# Fitting a nanobody to a DUF2158 protein

The nanobody covers a surface of strands and loops on a DUF2158 domain-containing protein from Pseudomonadota, where nonpolar side chains lie beside acidic ones. The structures are computed, and every effect on binding comes from calculation rather than experiment.

Target: MDLKPGDIVMLKSGGQAMTVAEAGEDSAVCLWMGEEGDLFRETLPLAVLDSIAVEVDDEDDNDDLDEDEQTKVA

Starting binder: QVQLVESGGGLVQTGDSLRLSCAASGRINSNYMMGWFRQAPGKERELVAAIRLATRTLYYADFAKGRFTISRDNAKNMLYLRMSSLKPEDTAVYYCAAVEGLQNYLGAAEYDYWGQGTQVTVSS

Predicted structure:
Amino acid sequence: MDLKPGDIVMLKSGGQAMTVAEAGEDSAVCLWMGEEGDLFRETLPLAVLDSIAVEVDDEDDNDDLDEDEQTKVA
Amino acid sequence: QVQLVESGGGLVQTGDSLRLSCAASGRINSNYMMGWFRQAPGKERELVAAIRLATRTLYYADFAKGRFTISRDNAKNMLYLRMSSLKPEDTAVYYCAAVEGLQNYLGAAEYDYWGQGTQVTVSS
Repeated sequence: MDLKPGDIVMLKSGGQAMTVAEAGEDSAVCLWMGEEGDLFRETLPLAVLDSIAVEVDDEDDNDDLDEDEQTKVA
Repeated sequence: QVQLVESGGGLVQTGDSLRLSCAASGRINSNYMMGWFRQAPGKERELVAAIRLATRTLYYADFAKGRFTISRDNAKNMLYLRMSSLKPEDTAVYYCAAVEGLQNYLGAAEYDYWGQGTQVTVSS
């Protein structure tokens, strides 16, 4: 598992998305928001993390530019 | 109250594509996160892909990256999972799930609403 700052991970046991702040040899510094908006930071072993790919649905050329942007001038 | 019904599963061959559909009923607003999970025999339910509706941010498990696409049709209140390059290890019951909240929930335990599941079987 090759992690870099900005990558998204989750615990293998579940929970929410966490952002990698630093990646070490056996561990990563992970950031996440608590339910009340608090920012949490913990160093976690790589063995308990899964890597998550993230994409933003960004006005895909085919569909979203024309329909999703109903406010566009025609 | 939210109800979810999956469809589109079936028996396919290695390398095939398949699109799963999830019909949602009830009130789903932008504060929801929706996702697809799967459970193979003897294994725990695992994330396949999820979408945070308000930001349109898509999350994919590593095994799904490049092969699976989650998408949403707001007008029809539908969630889709298009799966391509299917492999025997993708054989599982696939579940649609939803949760209302502000976090980016990726674990199955975080989700409150579940469909009945649809079986996908990929033969060699």

Numbering is sequential along each chain, not by an antibody scheme. The binder's CDR2 and adjoining framework run along target residues I52 to D57, while CDR3 meets target M10, G15 to A17, I52 and M33 to E35. All substitutions are in the binder, and each variant is made from and compared with the running best.

## The CDR2 strand and CDR3 loop

Problem: What happens with Y59A in CDR2, plus Y105R and G107R in CDR3?

Solution: The variant is far less likely to bind, by the model, and is dropped. Binder Y59 originally rests against target I52 and V54, Y105 grazes G15, Q16 and E35, and G107 makes a backbone hydrogen bond with G15. The variant cannot be placed reliably, and the loss cannot be assigned to one substitution.

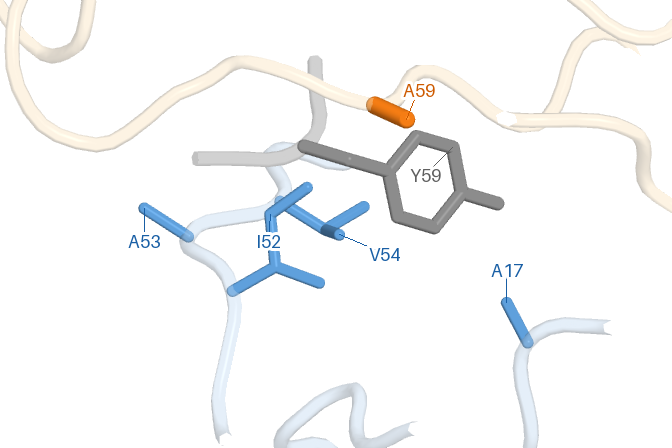
Y59A near target A17, I52, A53 and V54, with the old side chain gray, the new one orange and target residues blue. Dashes in these pictures mark polar contacts in a single prediction; the discussion ignores those that don't recur across predictions.

Problem: How does Q103I in CDR3 fare?

Solution: Predicted binding is stronger, and this becomes the running best. The glutamine hydrogen-bonds to target Q16 and the M33 backbone. Isoleucine gives up those bonds and a contact with G34 but still lies against Q16 and E35, while binder E110 loses touch with target G15. Nonpolar contact with the carbon stems of Q16 and E35 may be worth more than hydrogen bonds that compete with water.

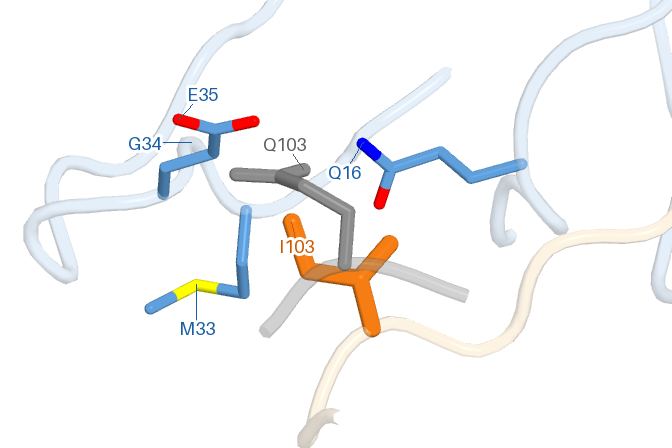
Q103I beside target Q16, M33, G34 and E35.

Problem: What does Y59F do alone?

Solution: It is predicted to be harmless but no help, and is not kept. Either ring covers target I52 and V54, so the hydroxyl appears dispensable.

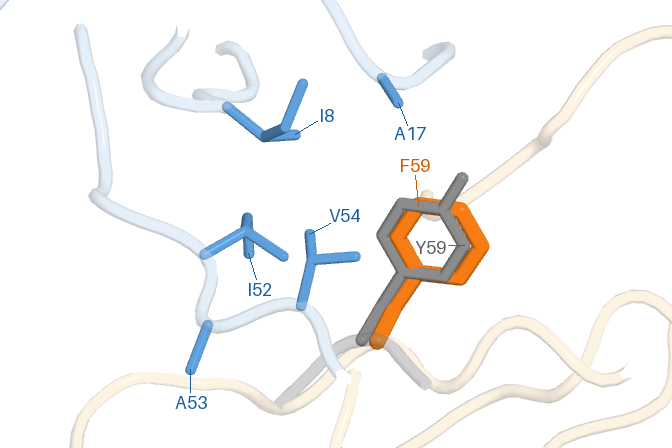
Y59F with target I8, A17, I52, A53 and V54.

Problem: What does G107R do alone?

Solution: Predicted binding is far weaker, so glycine stays. Its backbone bond to target G15 gives way to a complex the model cannot define. This close approach probably leaves little room for a side chain, or needs a backbone shape that suits glycine. G107R could by itself explain the first variant's result.

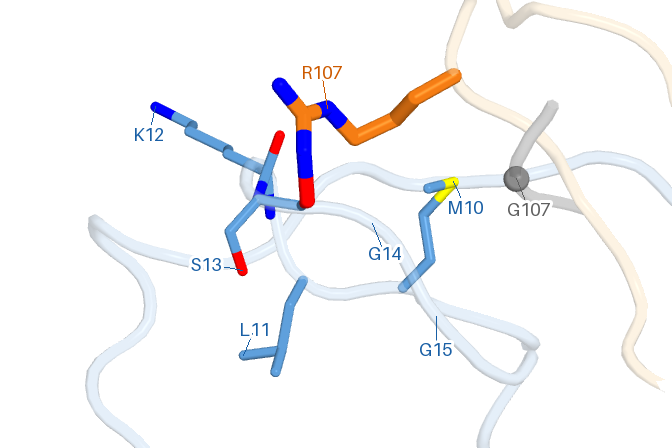
G107R beside target M10 through G15.

Problem: What if Y59F is paired with V99F in CDR3?

Solution: The calculation favors the pair, which becomes the running best. Binder F59 still covers target I52 and V54, and neither residue at binder position 99 holds a lasting target contact. Since Y59F alone is neutral, the gain points to V99F, perhaps through support of the CDR3 loop.

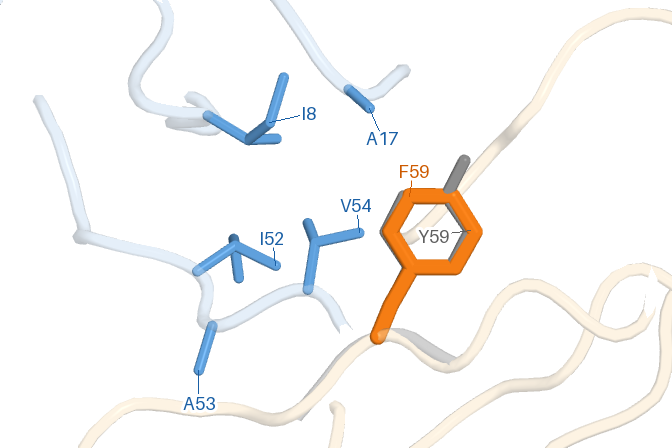
Y59F with target I8, A17, I52, A53 and V54.

## Leucines and their neighbors

Problem: How do L58K in CDR2 and L106P in CDR3 fare together?

Solution: The variant is predicted to bind much more weakly and is discarded. Binder L58 pairs its backbone with target E55 and touches E55 and D57. L106 nestles among target M10, A17 and I52 and makes a backbone bond with G15. No dependable arrangement emerges after the change. Proline lacks a backbone NH and cannot reach as far as leucine, making it a plausible cause, though L58K is not tested separately.

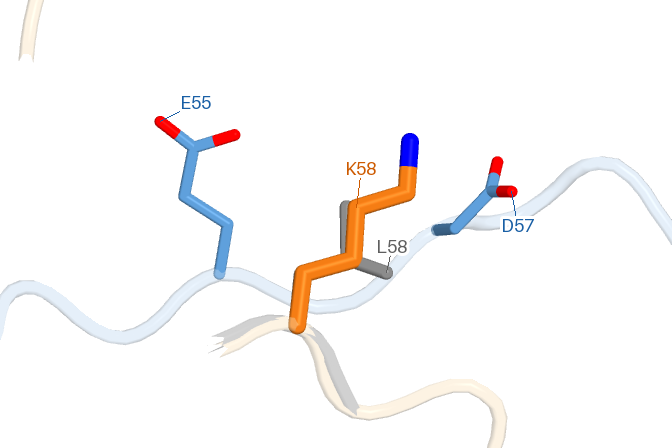
L58K near target E55 and D57, with the variant laid onto the earlier design's pose.

Problem: What follows from L102R, I103L and E110Q, all in CDR3?

Solution: This variant is predicted to bind more tightly and becomes the running best. Binder R102 hydrogen-bonds to the backbone of target E35, where leucine has no persistent contact. L103 keeps the contacts with target Q16 and E35, and position 110 stays off the target. Adding a positive charge and removing a negative one may suit this acidic protein, but no substitution earns the credit alone.

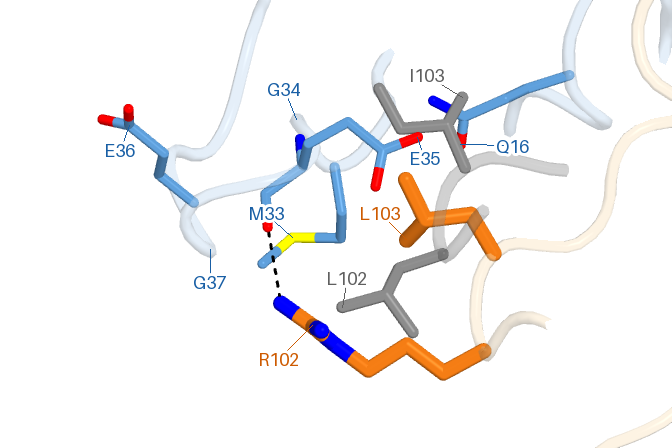
I103L and L102R near target Q16 and M33 through G37.

## CDR1 and the adjoining loops

Problem: What is the effect of G26R in CDR1 with G107P in CDR3?

Solution: The pair is strongly disfavored by the calculation and is not kept. Binder G26 has no regular target partner, whereas G107 bonds to target G15. The new complex is too uncertain to read. Proline is the likelier cause, since it restricts the backbone and removes its NH at a position already sensitive to arginine.

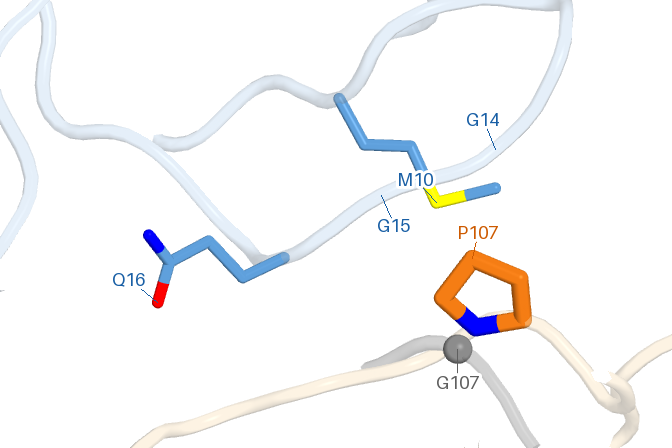
G107P near target M10, G14, G15 and Q16.

Problem: How about G26D and N29K in CDR1, with F59L in CDR2?

Solution: Predicted binding weakens, and the running best stands. Neither CDR1 position engages the target before or after. In the running best, binder F59 reaches target A17 as well as I52 and V54, but leucine loses A17. A ring may cover this patch better, although the CDR1 changes could contribute.

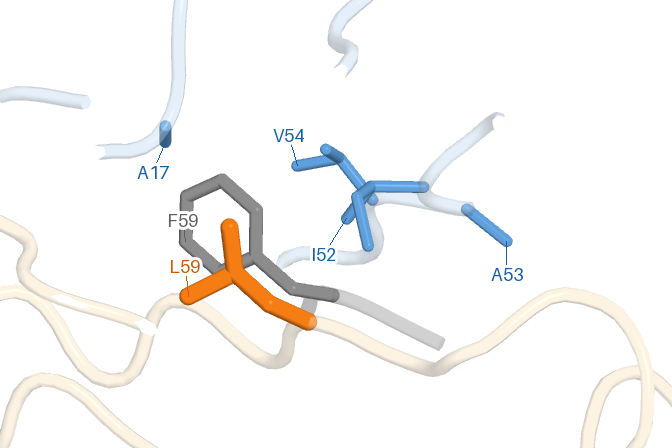
F59L with target A17, I52, A53 and V54.

Problem: What do I28V in CDR1 and L106Q in CDR3 do?

Solution: By the model, binding becomes much less likely, and both are dropped. Binder I28 has no stable target contact, while L106 fills the nonpolar patch of target M10, A17 and I52. The variant has no trustworthy placement, plausibly because a polar amide is costly to bury there.

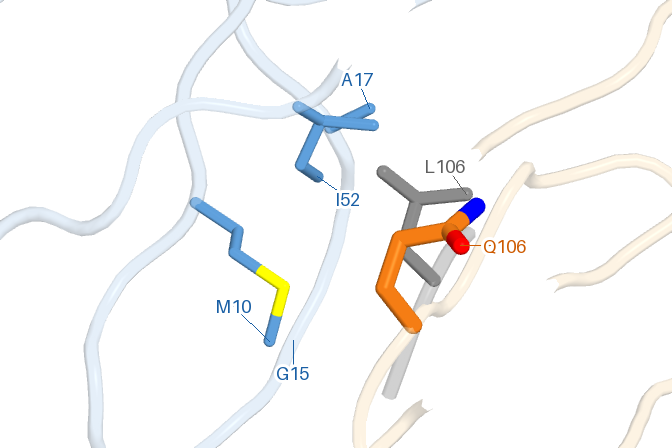
L106Q among target M10, G15, A17 and I52.

Problem: And R27H in CDR1 with L106S in CDR3?

Solution: The combination is predicted to be very harmful and is set aside. Binder R27 lies outside the interface, while small, polar serine would leave the L106 site underfilled. The model again cannot settle on a complex. Every L106 replacement comes with another substitution, but the repeated losses suggest that leucine matters.

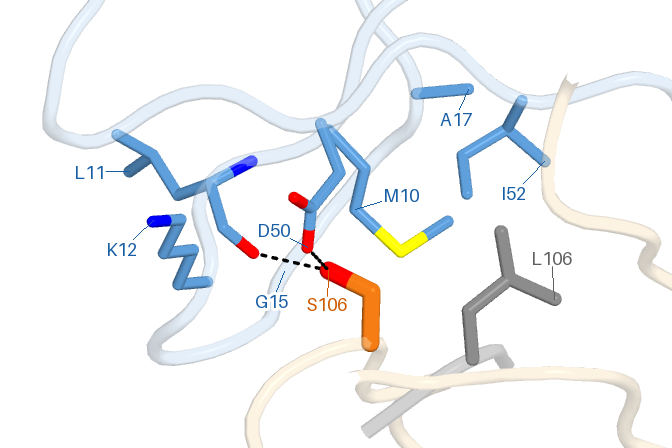
L106S near target M10, G15, A17 and I52.

Problem: What results from S30N in CDR1 with L103Q in CDR3?

Solution: Predicted binding is much weaker, so neither is kept. Binder position 30 loses a faint contact with target D66. Q103 regains its hydrogen bonds to target Q16 and the M33 backbone and still touches E35, but no longer nestles against Q16. This agrees with a nonpolar preference at 103, though S30N may share responsibility.

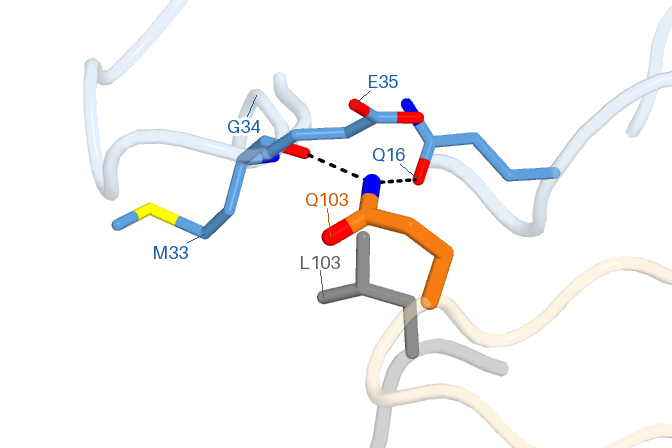
L103Q beside target Q16, M33, G34 and E35.

Problem: How do R27L in CDR1, R56E in CDR2 and R102Q in CDR3 fare?

Solution: The calculation disfavors them, leaving the running best unchanged. Binder position 27 stays clear of the target. E56 keeps the backbone bond with target D57, but loses arginine's salt bridge and brings a negative charge near target D58. Q102 loses the bond to target E35. Charge repulsion is a reasonable, though unisolated, explanation.

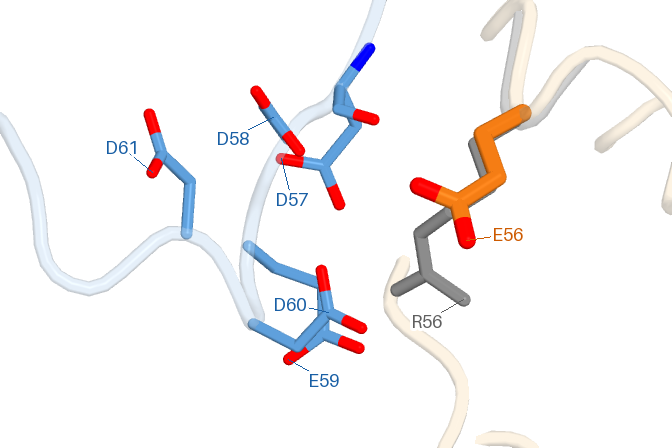
R56E near target D57, D58, E59, D60 and D61.

Problem: What does G26Y in CDR1 do?

Solution: Predicted binding is essentially unchanged, and glycine is retained. Neither residue makes a sustained target contact. Tolerance of a large ring here supports suspecting G107P in the earlier G26R variant.

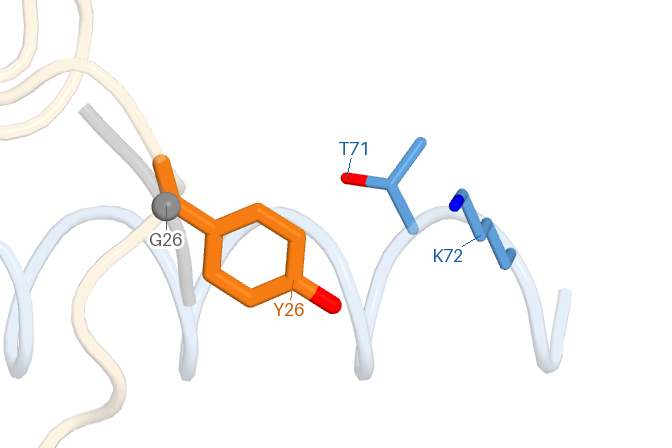
G26Y with target T71 and K72.

## The CDR3 stem and tip

Problem: What is the effect of F99I?

Solution: The variant is predicted to bind more weakly, so F99 stays. Neither side chain engages the target, yet other contacts shift. Binder Y105 moves from lying against target G15 and Q16 to lying against E35, L106 gains Q16, and Q110 gains G15. The ring may therefore position the loop in a way that valine and isoleucine do not.

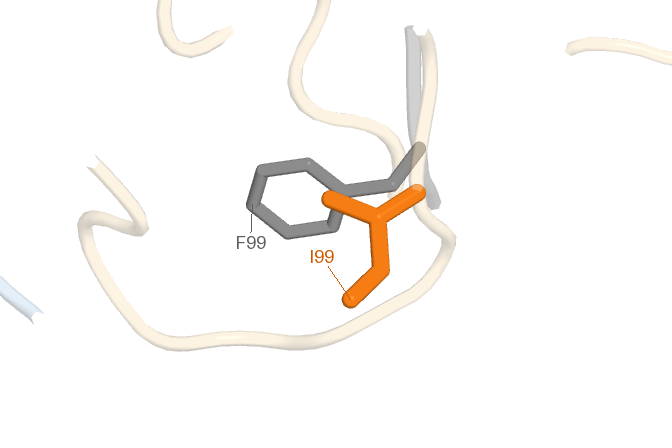
F99I, with no target residue close enough to be drawn.

Problem: What does R102H do?

Solution: The calculation has no clear preference, and arginine remains. Histidine rests against target E35 instead of bonding to its backbone, and binder R56 gains contact with target E59. That particular hydrogen bond appears replaceable.

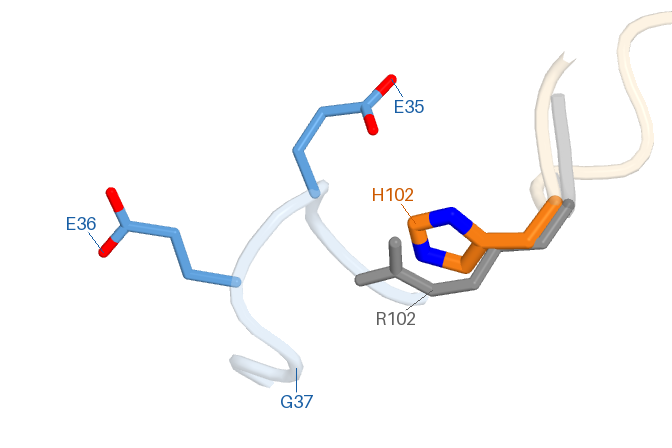
R102H beside target E35, E36 and G37.

## The whole interface

The overall best carries Y59F, V99F, L102R, Q103L and E110Q. It is predicted to bind far more tightly than the starting binder, with a confidently modelled interface.

Final binder: QVQLVESGGGLVQTGDSLRLSCAASGRINSNYMMGWFRQAPGKERELVAAIRLATRTLFYADFAKGRFTISRDNAKNMLYLRMSSLKPEDTAVYYCAAFEGRLNYLGAAQYDYWGQGTQVTVSS

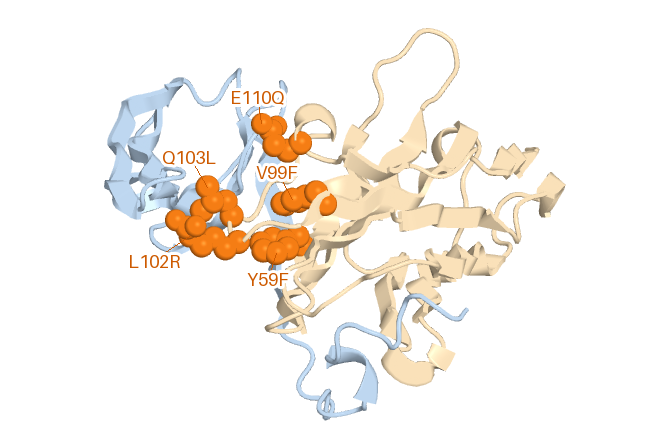
The final complex, with the target pale blue, the binder pale orange and side chains that differ from the start as orange spheres.

The predictions favor a binder that combines backbone pairing with nonpolar cover. Binder R56, L58 and Y60 pair with the backbone of target D57, E55 and A53, while N104, L106 and G107 do so around A17 and G15. The favored side chains are an aromatic ring at binder 59 over target I52 and V54, leucine at 106 against M10, A17 and I52, and leucine or isoleucine at 103 against Q16 and E35. Glycine is preferred at 107, and phenylalanine at 99 seems to help indirectly.

Near the target's acidic residues, the calculations favor arginine at binder 56 and accept arginine or histidine at 102. They argue against replacing G107, putting proline or polar residues at 106, returning glutamine to 103, or adding negative charge at 56. Of these cautions, only G107R is tested alone.